# A nanobody against a Rhodanobacter MarR family regulator

The target is a DNA-binding MarR family transcriptional regulator from an unclassified Rhodanobacter: MSLRDVFSDLVRLETDMWNAIDARLRKEAGVPLGTFSVLLIIDAVTDCYVKDIAEKLPMTVGGASQAVDRIMAKGLCSRKAEATDRRVSIVELTALGKKTIAMGGPVFDDELQRWLGNTDSKRITEFGKTLAKLRASAGGRDPG

The starting nanobody, numbered sequentially rather than by an antibody scheme, is: EVQLVESGGGLVQAGGSLRLSCVASGIASLSAMLAWYRQPPGNERDWVATILEDVAAYADSVKGRFTVSRDNAKNTLYLQMNSLEPEDTATYYCWDSVREIWGQGTLVTVSS

Predicted complex (target, then binder):
């Protein structure tokens, strides 16, 4: 199997999984996967800054700020100005945002099980380790 | 096939109240996530309130004055608007986040 084949399969797998998860989240939780991914980061990071979102997703700080603004416009999160610098925001989930995660989380996990759960769990674990190694090796080029 | 129809708008004096309704037709049940938006004259559409099942969120400008609710048996979303101000003047739209459809809108004019 060529390195070109590996790249092509990776792109196709990611795209197909993304689209399937996105479709179910929209239907069952009322949000697209892109929004849901940001909500998960806000939920996981204590005192979440916009830069924390940008570091965990492949986007600029400006792009993350725009994503937060769109999510606020649905009532799913809020910004609190940092006391010492009003241009720096702490992002928090609203009760609605927490409810969205509670409804979407089982859907997300169910789709991951459908896509990955029929493959031997040891092989999936080794696949994940290989991905982590490849991302770390690219780290000399600042893997985002 | 699926339609959202707002009603209950009109002319009201400042300090007054109105209740808007959004009736969904062509469906067996309301979507889990529904919202109200408003478009003031000459301005962009602004978010007002969102409801996910029984949990709601509100824009700061309407907190404590507006209440969103739903009646699943009637396929209807409501917006109770109290202590209305001239700045609340707008066309109010309901939005179905799951189906990504808008209603036609209902005009609210608050005079003083």
């Amino acid at each position: 199997m060529s390195l070109r084949d590996v790249f092509s399969d990776l792109v196709r797998l990611e795209t197909d999984m993304w689209n399937a998860i996105d479709a179910r989240l929209r239907k069952e939780a009322g949000v697209p996967l892109g929004t849901f991914s940001v909500l998960l980061i806000i939920d996981a990071v204590t005192d979440c800054y916009v830069k924390d979102i940008a570091e965990k997703l492949p986007m600029t700080v400006g792009g993350a700020s725009q994503a937060v603004d769109r999510i606020m416009a649905k009532g799913l999160c809020s910004r609190k100005a940092e006391a010492t610098d009003r241009r720096v925001s702490i992002v928090e989930l609203t009760a609605l945002g927490k409810k969205t995660i509670a409804m979407g989380g089982p859907v997300f996990d169910d789709e991951l099980q459908r896509w990955l759960g029929n493959t031997d769990s040891k092989r999936i674990t080794e696949f994940g380790k290989t991905l982590a190694k490849l991302r770390a090796s690219a780290g000399g080029r600042d893997p985002g | 096939e699926v339609q959202l129809v707002e009603s209950g708008g009109g002319l009201v004096q400042a300090g007054g109240s109105l209740r808007l309704s959004c009736v969904a037709s062509g469906i067996a049940s309301l979507s889990a996530m529904l919202a109200w938006y408003r478009q003031p004259p000459g301005n962009e559409r602004d978010w007002v309130a969102t409801i996910l099942e029984d949990v709601a969120a509100y824009a700061d400008s309407v907190k404590g004055r507006f209440t969103v609710s739903r009646d699943n048996a009637k396929n209807t979303l409501y917006l109770q608007m109290n202590s209305l101000e001239p700045e609340d003047t707008a066309t109010y739209y309901c939005w179905d986040s799951v189906r990504e459809i808008w209603g036609q809108g209902t005009l609210v004019t608050v005079s003083s």

Every structure and binding outcome here is computed, and none has been measured.

1. We begin with A32V in the binder's CDR1, where alanine only grazes the target's Met103. Predicted affinity is higher, and this design becomes the parent, the one on which further mutations are made. Valine rests against the target's Ala29, probably filling space that a methyl group leaves empty.

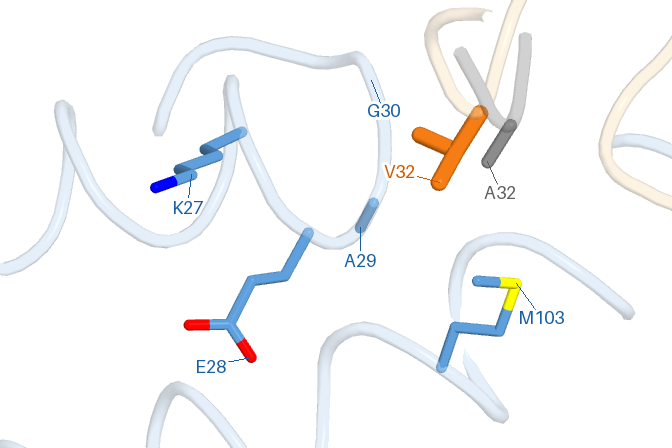
A32V near the target's Ala29 and Met103, with the old side chain gray, the new one orange and target residues blue. These views use one predicted model apiece and draw its polar contacts as dashes; the text follows the consensus of the predictions, so the two can differ.

2. Next is V98E in CDR3, where valine lies at the fringe of the target's Arg26, Lys27 and Gly30. Predicted affinity rises, so Glu98 stays. It settles against Arg26 and Lys27, whose positive charges plausibly suit an acid, although no salt bridge appears. The binder's Met33 and Trp95 also gain contacts, with the target's Leu76 and Lys74 respectively.

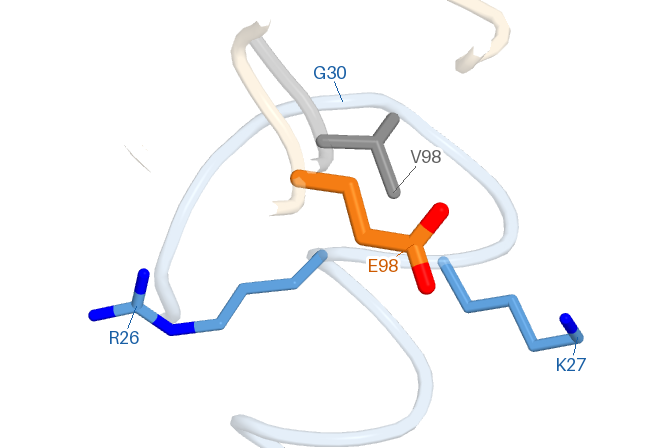
V98E beside the target's Arg26, Lys27 and Gly30.

3. T50S changes a CDR2 threonine that hydrogen-bonds to the backbone of the target's Lys74 and leans on Leu96. Predicted affinity is lower, and we keep threonine. Serine preserves the bond, but both it and the binder's Leu52 lose Leu96, suggesting that the methyl group helps hold this hydrophobic patch together.

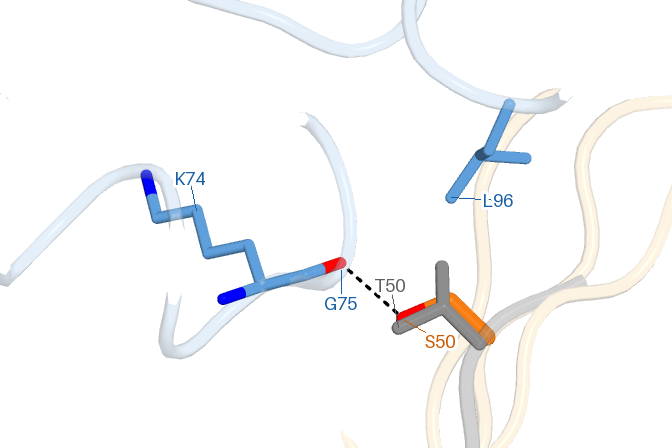
T50S with the target's Lys74, Gly75 and Leu96.

4. In CDR3, S97L replaces a serine that sits against the target's Gly30 and hydrogen-bonds to its backbone. The parent is retained, as predicted affinity falls. Leucine makes only glancing contacts, and those gained by the binder's Met33 and Trp95 in step 2 disappear. Its bulk may be hard to accommodate here.

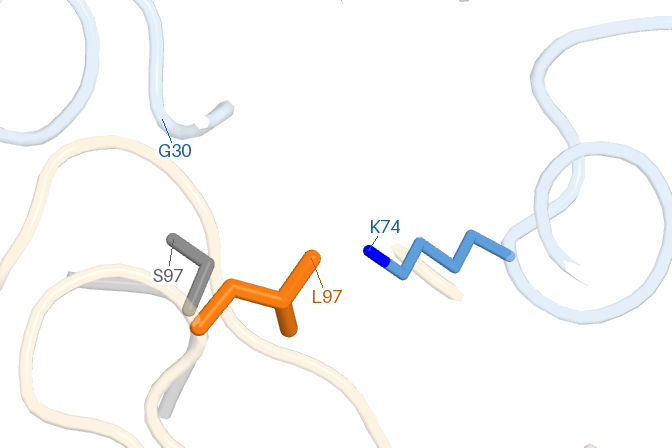
S97L near the target's Gly30 and Lys74.

5. Now we pair A57E, at a CDR2 alanine touching the target's Leu96, with S97G, at the serine bonded to the target's Gly30. Predicted affinity is higher, and both mutations pass into the parent. Glu57 lies along the target's Thr94 and Leu96 and hydrogen-bonds to the backbone of Ala95, while Gly97 hardly meets the target. This step alone cannot divide the credit.

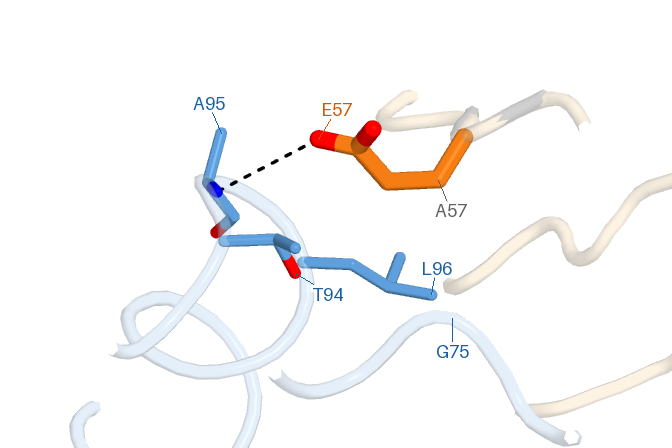
A57E with the target's Gly75, Thr94, Ala95 and Leu96.

6. E57A reverses one of those mutations, removing the glutamate that reaches the target's Thr94, Ala95 and Leu96. Predicted affinity is essentially unchanged, and the parent keeps Glu57. Alanine makes little contact and the hydrogen bond is gone, so the previous gain probably owes more to Gly97. Perhaps glycine lets the loop settle more comfortably.

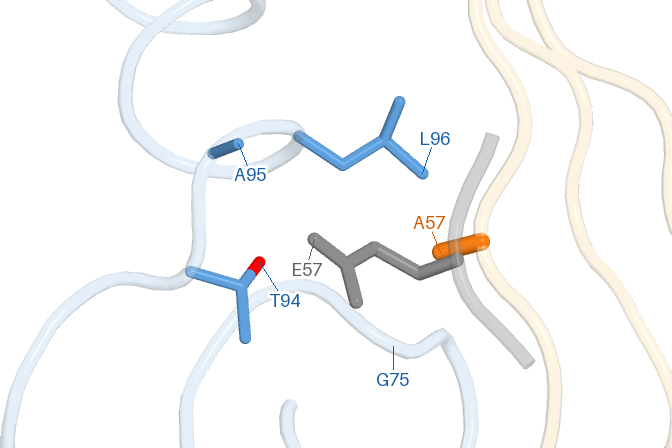
E57A beside the target's Gly75, Thr94, Ala95 and Leu96.

7. This step combines V32P and E98Q. The valine touches the target's Ala29 and Met103, while the glutamate lies against Arg26 and Lys27, with a backbone hydrogen bond to Arg26. Predicted affinity holds level, and neither mutation is adopted. Proline contacts the target from Lys27 to Gly30, and glutamine reproduces the glutamate's contacts. Unless the two effects cancel, shape may matter more than charge at position 98.

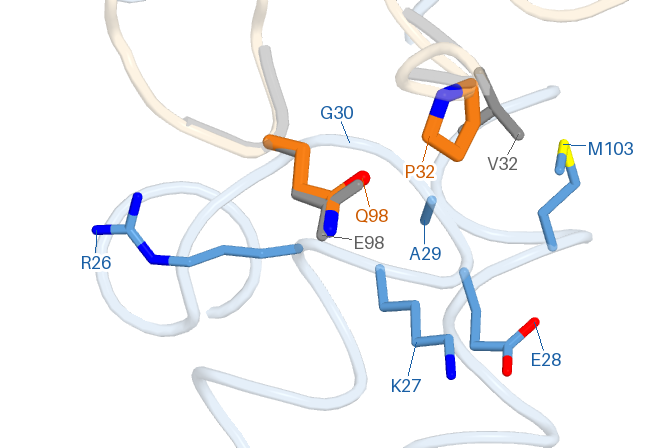
V32P and E98Q with the target's Arg26 to Gly30 and Met103.

8. In CDR2 we try A56L, where alanine skims the target's Leu96, together with E57Q, at the glutamate bonded to the Ala95 backbone. Predicted affinity drops, so both are set aside. Leucine finds no lasting partner, and glutamine touches the target's Gly75, Thr94 and Leu96 without the hydrogen bond. Since step 6 gives up that bond harmlessly, its loss is a poor explanation, and either mutation could be responsible.

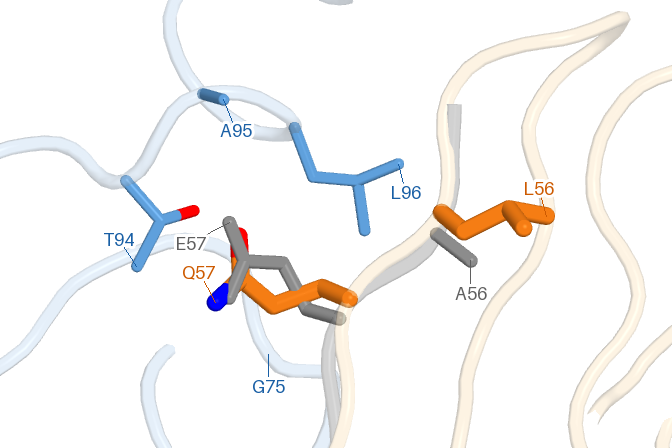
A56L and E57Q near the target's Gly75, Thr94, Ala95 and Leu96.

9. D54S removes a CDR2 aspartate that forms a salt bridge with the target's Lys99. Predicted affinity is about the same, and the parent stands. Serine has no persistent contact. The bridge appears dispensable, possibly because the binder's Glu53 pairs with the same lysine.

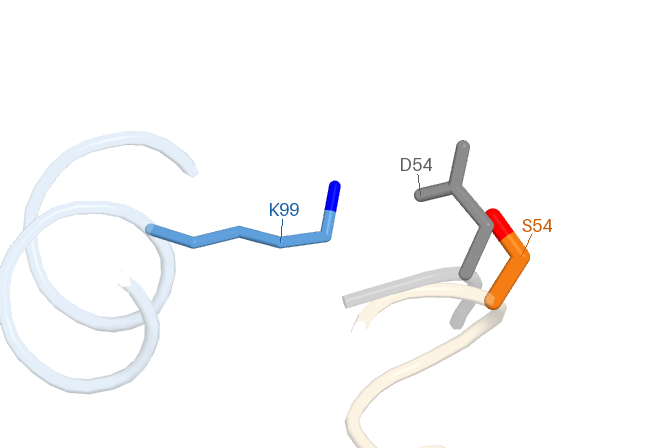
D54S beside the target's Lys99.

10. E53W and E100Y replace two acids: Glu53 in CDR2 touches the target's Met103 and bridges to Lys99, and Glu100 in CDR3 bridges to Arg26. Predicted affinity is far lower, and both are discarded. Tryptophan keeps only Met103. Tyrosine meets the target's Arg26 and Pro32 and hydrogen-bonds to Lys74, but these new contacts apparently cannot offset two lost salt bridges and looser packing elsewhere.

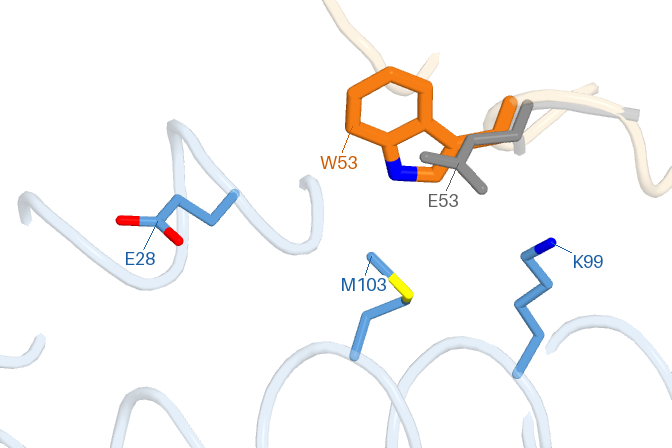
E53W with the target's Glu28, Lys99 and Met103.

11. With E57R we reverse the charge of the binder residue lying against the target's Thr94, Ala95 and Leu96. Predicted affinity falls sharply, and Glu57 remains. The variant cannot be placed reliably on the target, so we have no contacts to interpret. As alanine is tolerated, arginine's length or positive charge is a likelier cause than the missing glutamate.

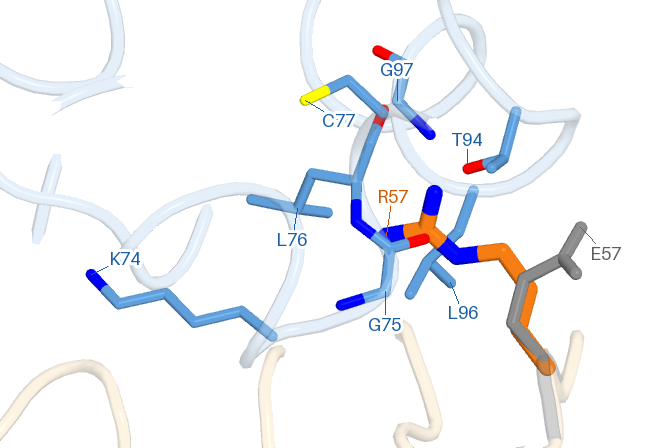
E57R laid onto the parent's pose, near the target's Lys74 to Cys77, Thr94 and Leu96.

12. E53W returns, again replacing a partner of the target's Lys99 and Met103, now with G97A at the glycine close to Arg26 and Gly30. The result is lower predicted affinity, with no change of parent. Tryptophan again touches only Met103, and alanine adds no real contact. The binder's Glu57 and Glu98 also lose their hydrogen bonds to the target, hinting at a shifted fit that either mutation might cause.

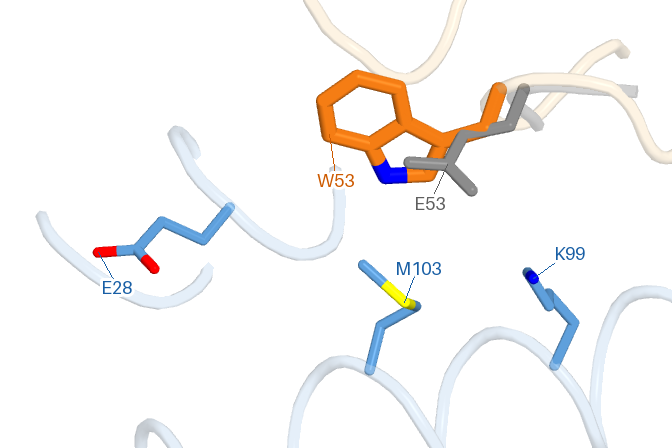
E53W near the target's Glu28, Lys99 and Met103.

13. T50V swaps a hydroxyl for a methyl at the binder threonine that touches the target's Leu96 and bonds to the Lys74 backbone. Predicted affinity is much lower, so threonine stays. Valine touches both residues but cannot make the hydrogen bond, and the binder's Trp47 loses Lys74. Taken with step 3, this suggests that both of threonine's groups count, the hydroxyl more so.

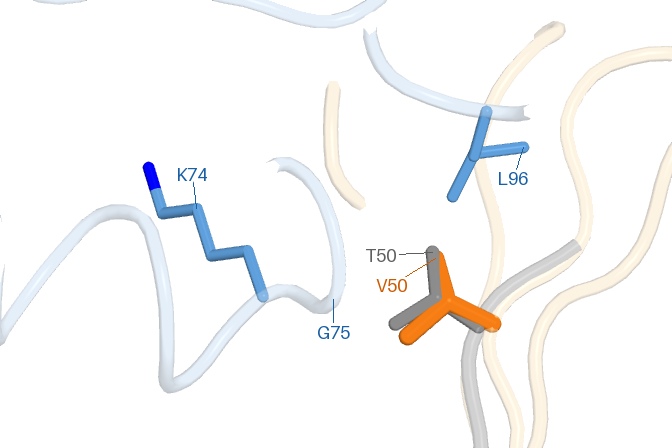
T50V with the target's Lys74, Gly75 and Leu96.

14. We now pair L52T with E100D. The CDR2 leucine nestles among the target's Leu96, Lys99, Thr100 and Met103, and the glutamate bridges to Arg26. Predicted affinity declines steeply, and neither mutation is kept. Threonine retains only Met103, while aspartate has no stable partner despite its charge. Both side chains seem too short, though we cannot separate their costs.

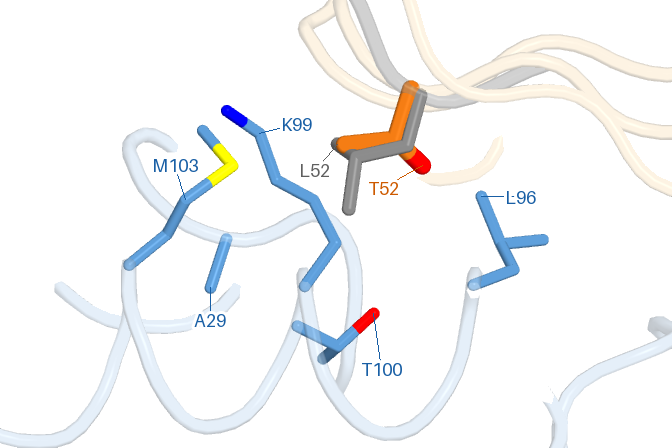
L52T among the target's Ala29, Leu96, Lys99, Thr100 and Met103.

15. M33T alters a CDR1 methionine that contacts the target's Gly30, Val31 and Leu76, and G97T alters the glycine near Gly30. Far lower predicted affinity leaves the parent in place. Thr33 only brushes the target's Ala29 and Gly30, Thr97 presses on Gly30, and the binder's Tyr37 loses its hydrogen bond to the Ala73 backbone. Lost hydrophobic reach, crowding at position 97, or both could explain this.

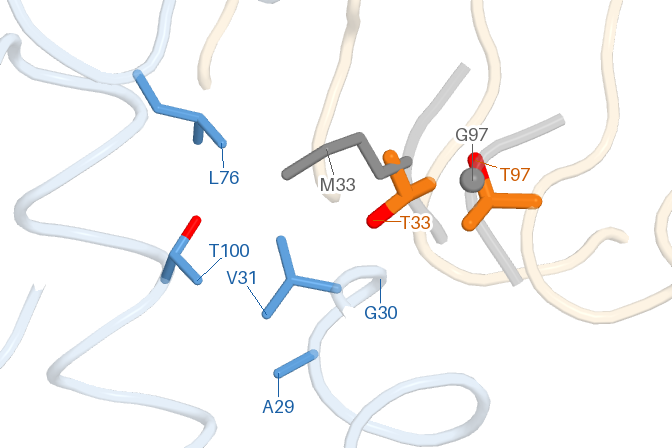
M33T and G97T with the target's Ala29, Gly30, Val31, Leu76 and Thr100.

16. S31G changes a CDR1 serine in faint contact with the target's Arg26 and Gly30, while E100I replaces the glutamate bridging to Arg26. Predicted affinity is far lower, and both are dropped. Glycine makes no consistent contact, and isoleucine scarcely reaches Arg26. The lost bridge is the natural suspect, as in steps 10 and 14, but a more flexible CDR1 could contribute.

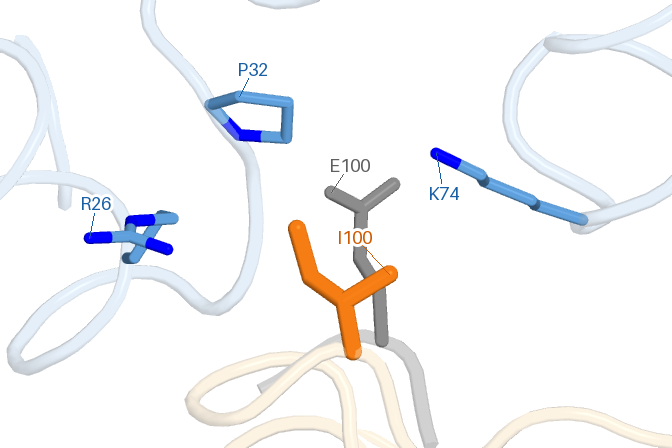
E100I near the target's Arg26, Pro32 and Lys74.

17. V55F enlarges a CDR2 valine resting on the target's Ala95, Leu96 and Lys99. Predicted affinity shows no clear change, and valine is retained. Phenylalanine touches the same residues, while the binder's Glu53 loses its bridge to Lys99. There seems to be room for a ring, but no net benefit.

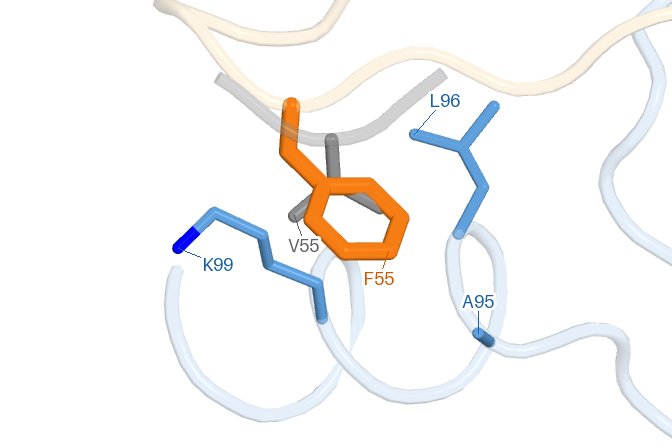
V55F against the target's Ala95, Leu96 and Lys99.

The best design overall is the parent from step 5, carrying A32V, A57E, S97G and V98E. Its predicted affinity is far higher than that of the starting nanobody, and its interface is modelled with confidence: EVQLVESGGGLVQAGGSLRLSCVASGIASLSVMLAWYRQPPGNERDWVATILEDVAEYADSVKGRFTVSRDNAKNTLYLQMNSLEPEDTATYYCWDGEREIWGQGTLVTVSS

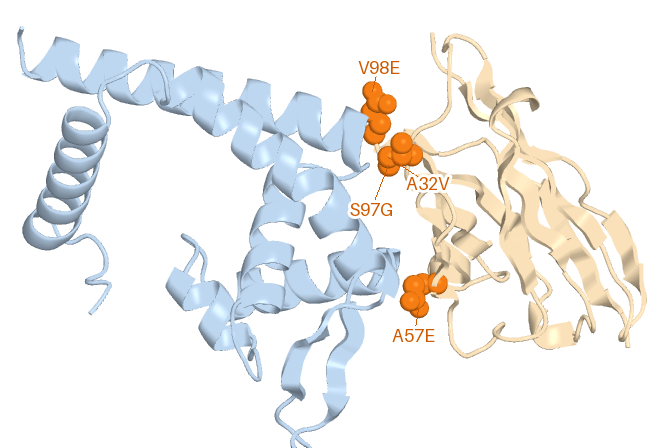
The final complex, with the target pale blue, the binder pale orange and the side chains that differ from the start as orange spheres.

So what does this target want? At the backbone of its Lys74 and the nearby Leu96, the predictions favor threonine at binder position 50, supplying both a hydroxyl and a methyl. Around it, the framework's Tyr37 and Trp47, never varied here, hold the target's Ala73 to Gly75. The predictions also favor hydrophobic side chains with enough reach: Val32 against the target's Ala29, Met33 toward Val31 and Leu76, and Leu52 between Leu96 and Met103. Support for Met33 and Leu52 comes only from paired mutations.

Facing the target's Arg26 and Lys27, the predictions favor glutamate, or perhaps glutamine, at binder position 98. They also favor a full-length glutamate at 100 and glycine at 97, though neither is tested by a single mutation. Near the target's Lys99, either salt bridge, from binder residue 53 or 54, seems expendable while the other acid remains. Position 55 accepts valine or phenylalanine, and 57 accepts glutamate or alanine.

The predictions argue most clearly against arginine at binder position 57, serine or valine at 50, and leucine at 97. With less certainty, they discourage tryptophan at 53 and shorter side chains at 33, 52 and 100.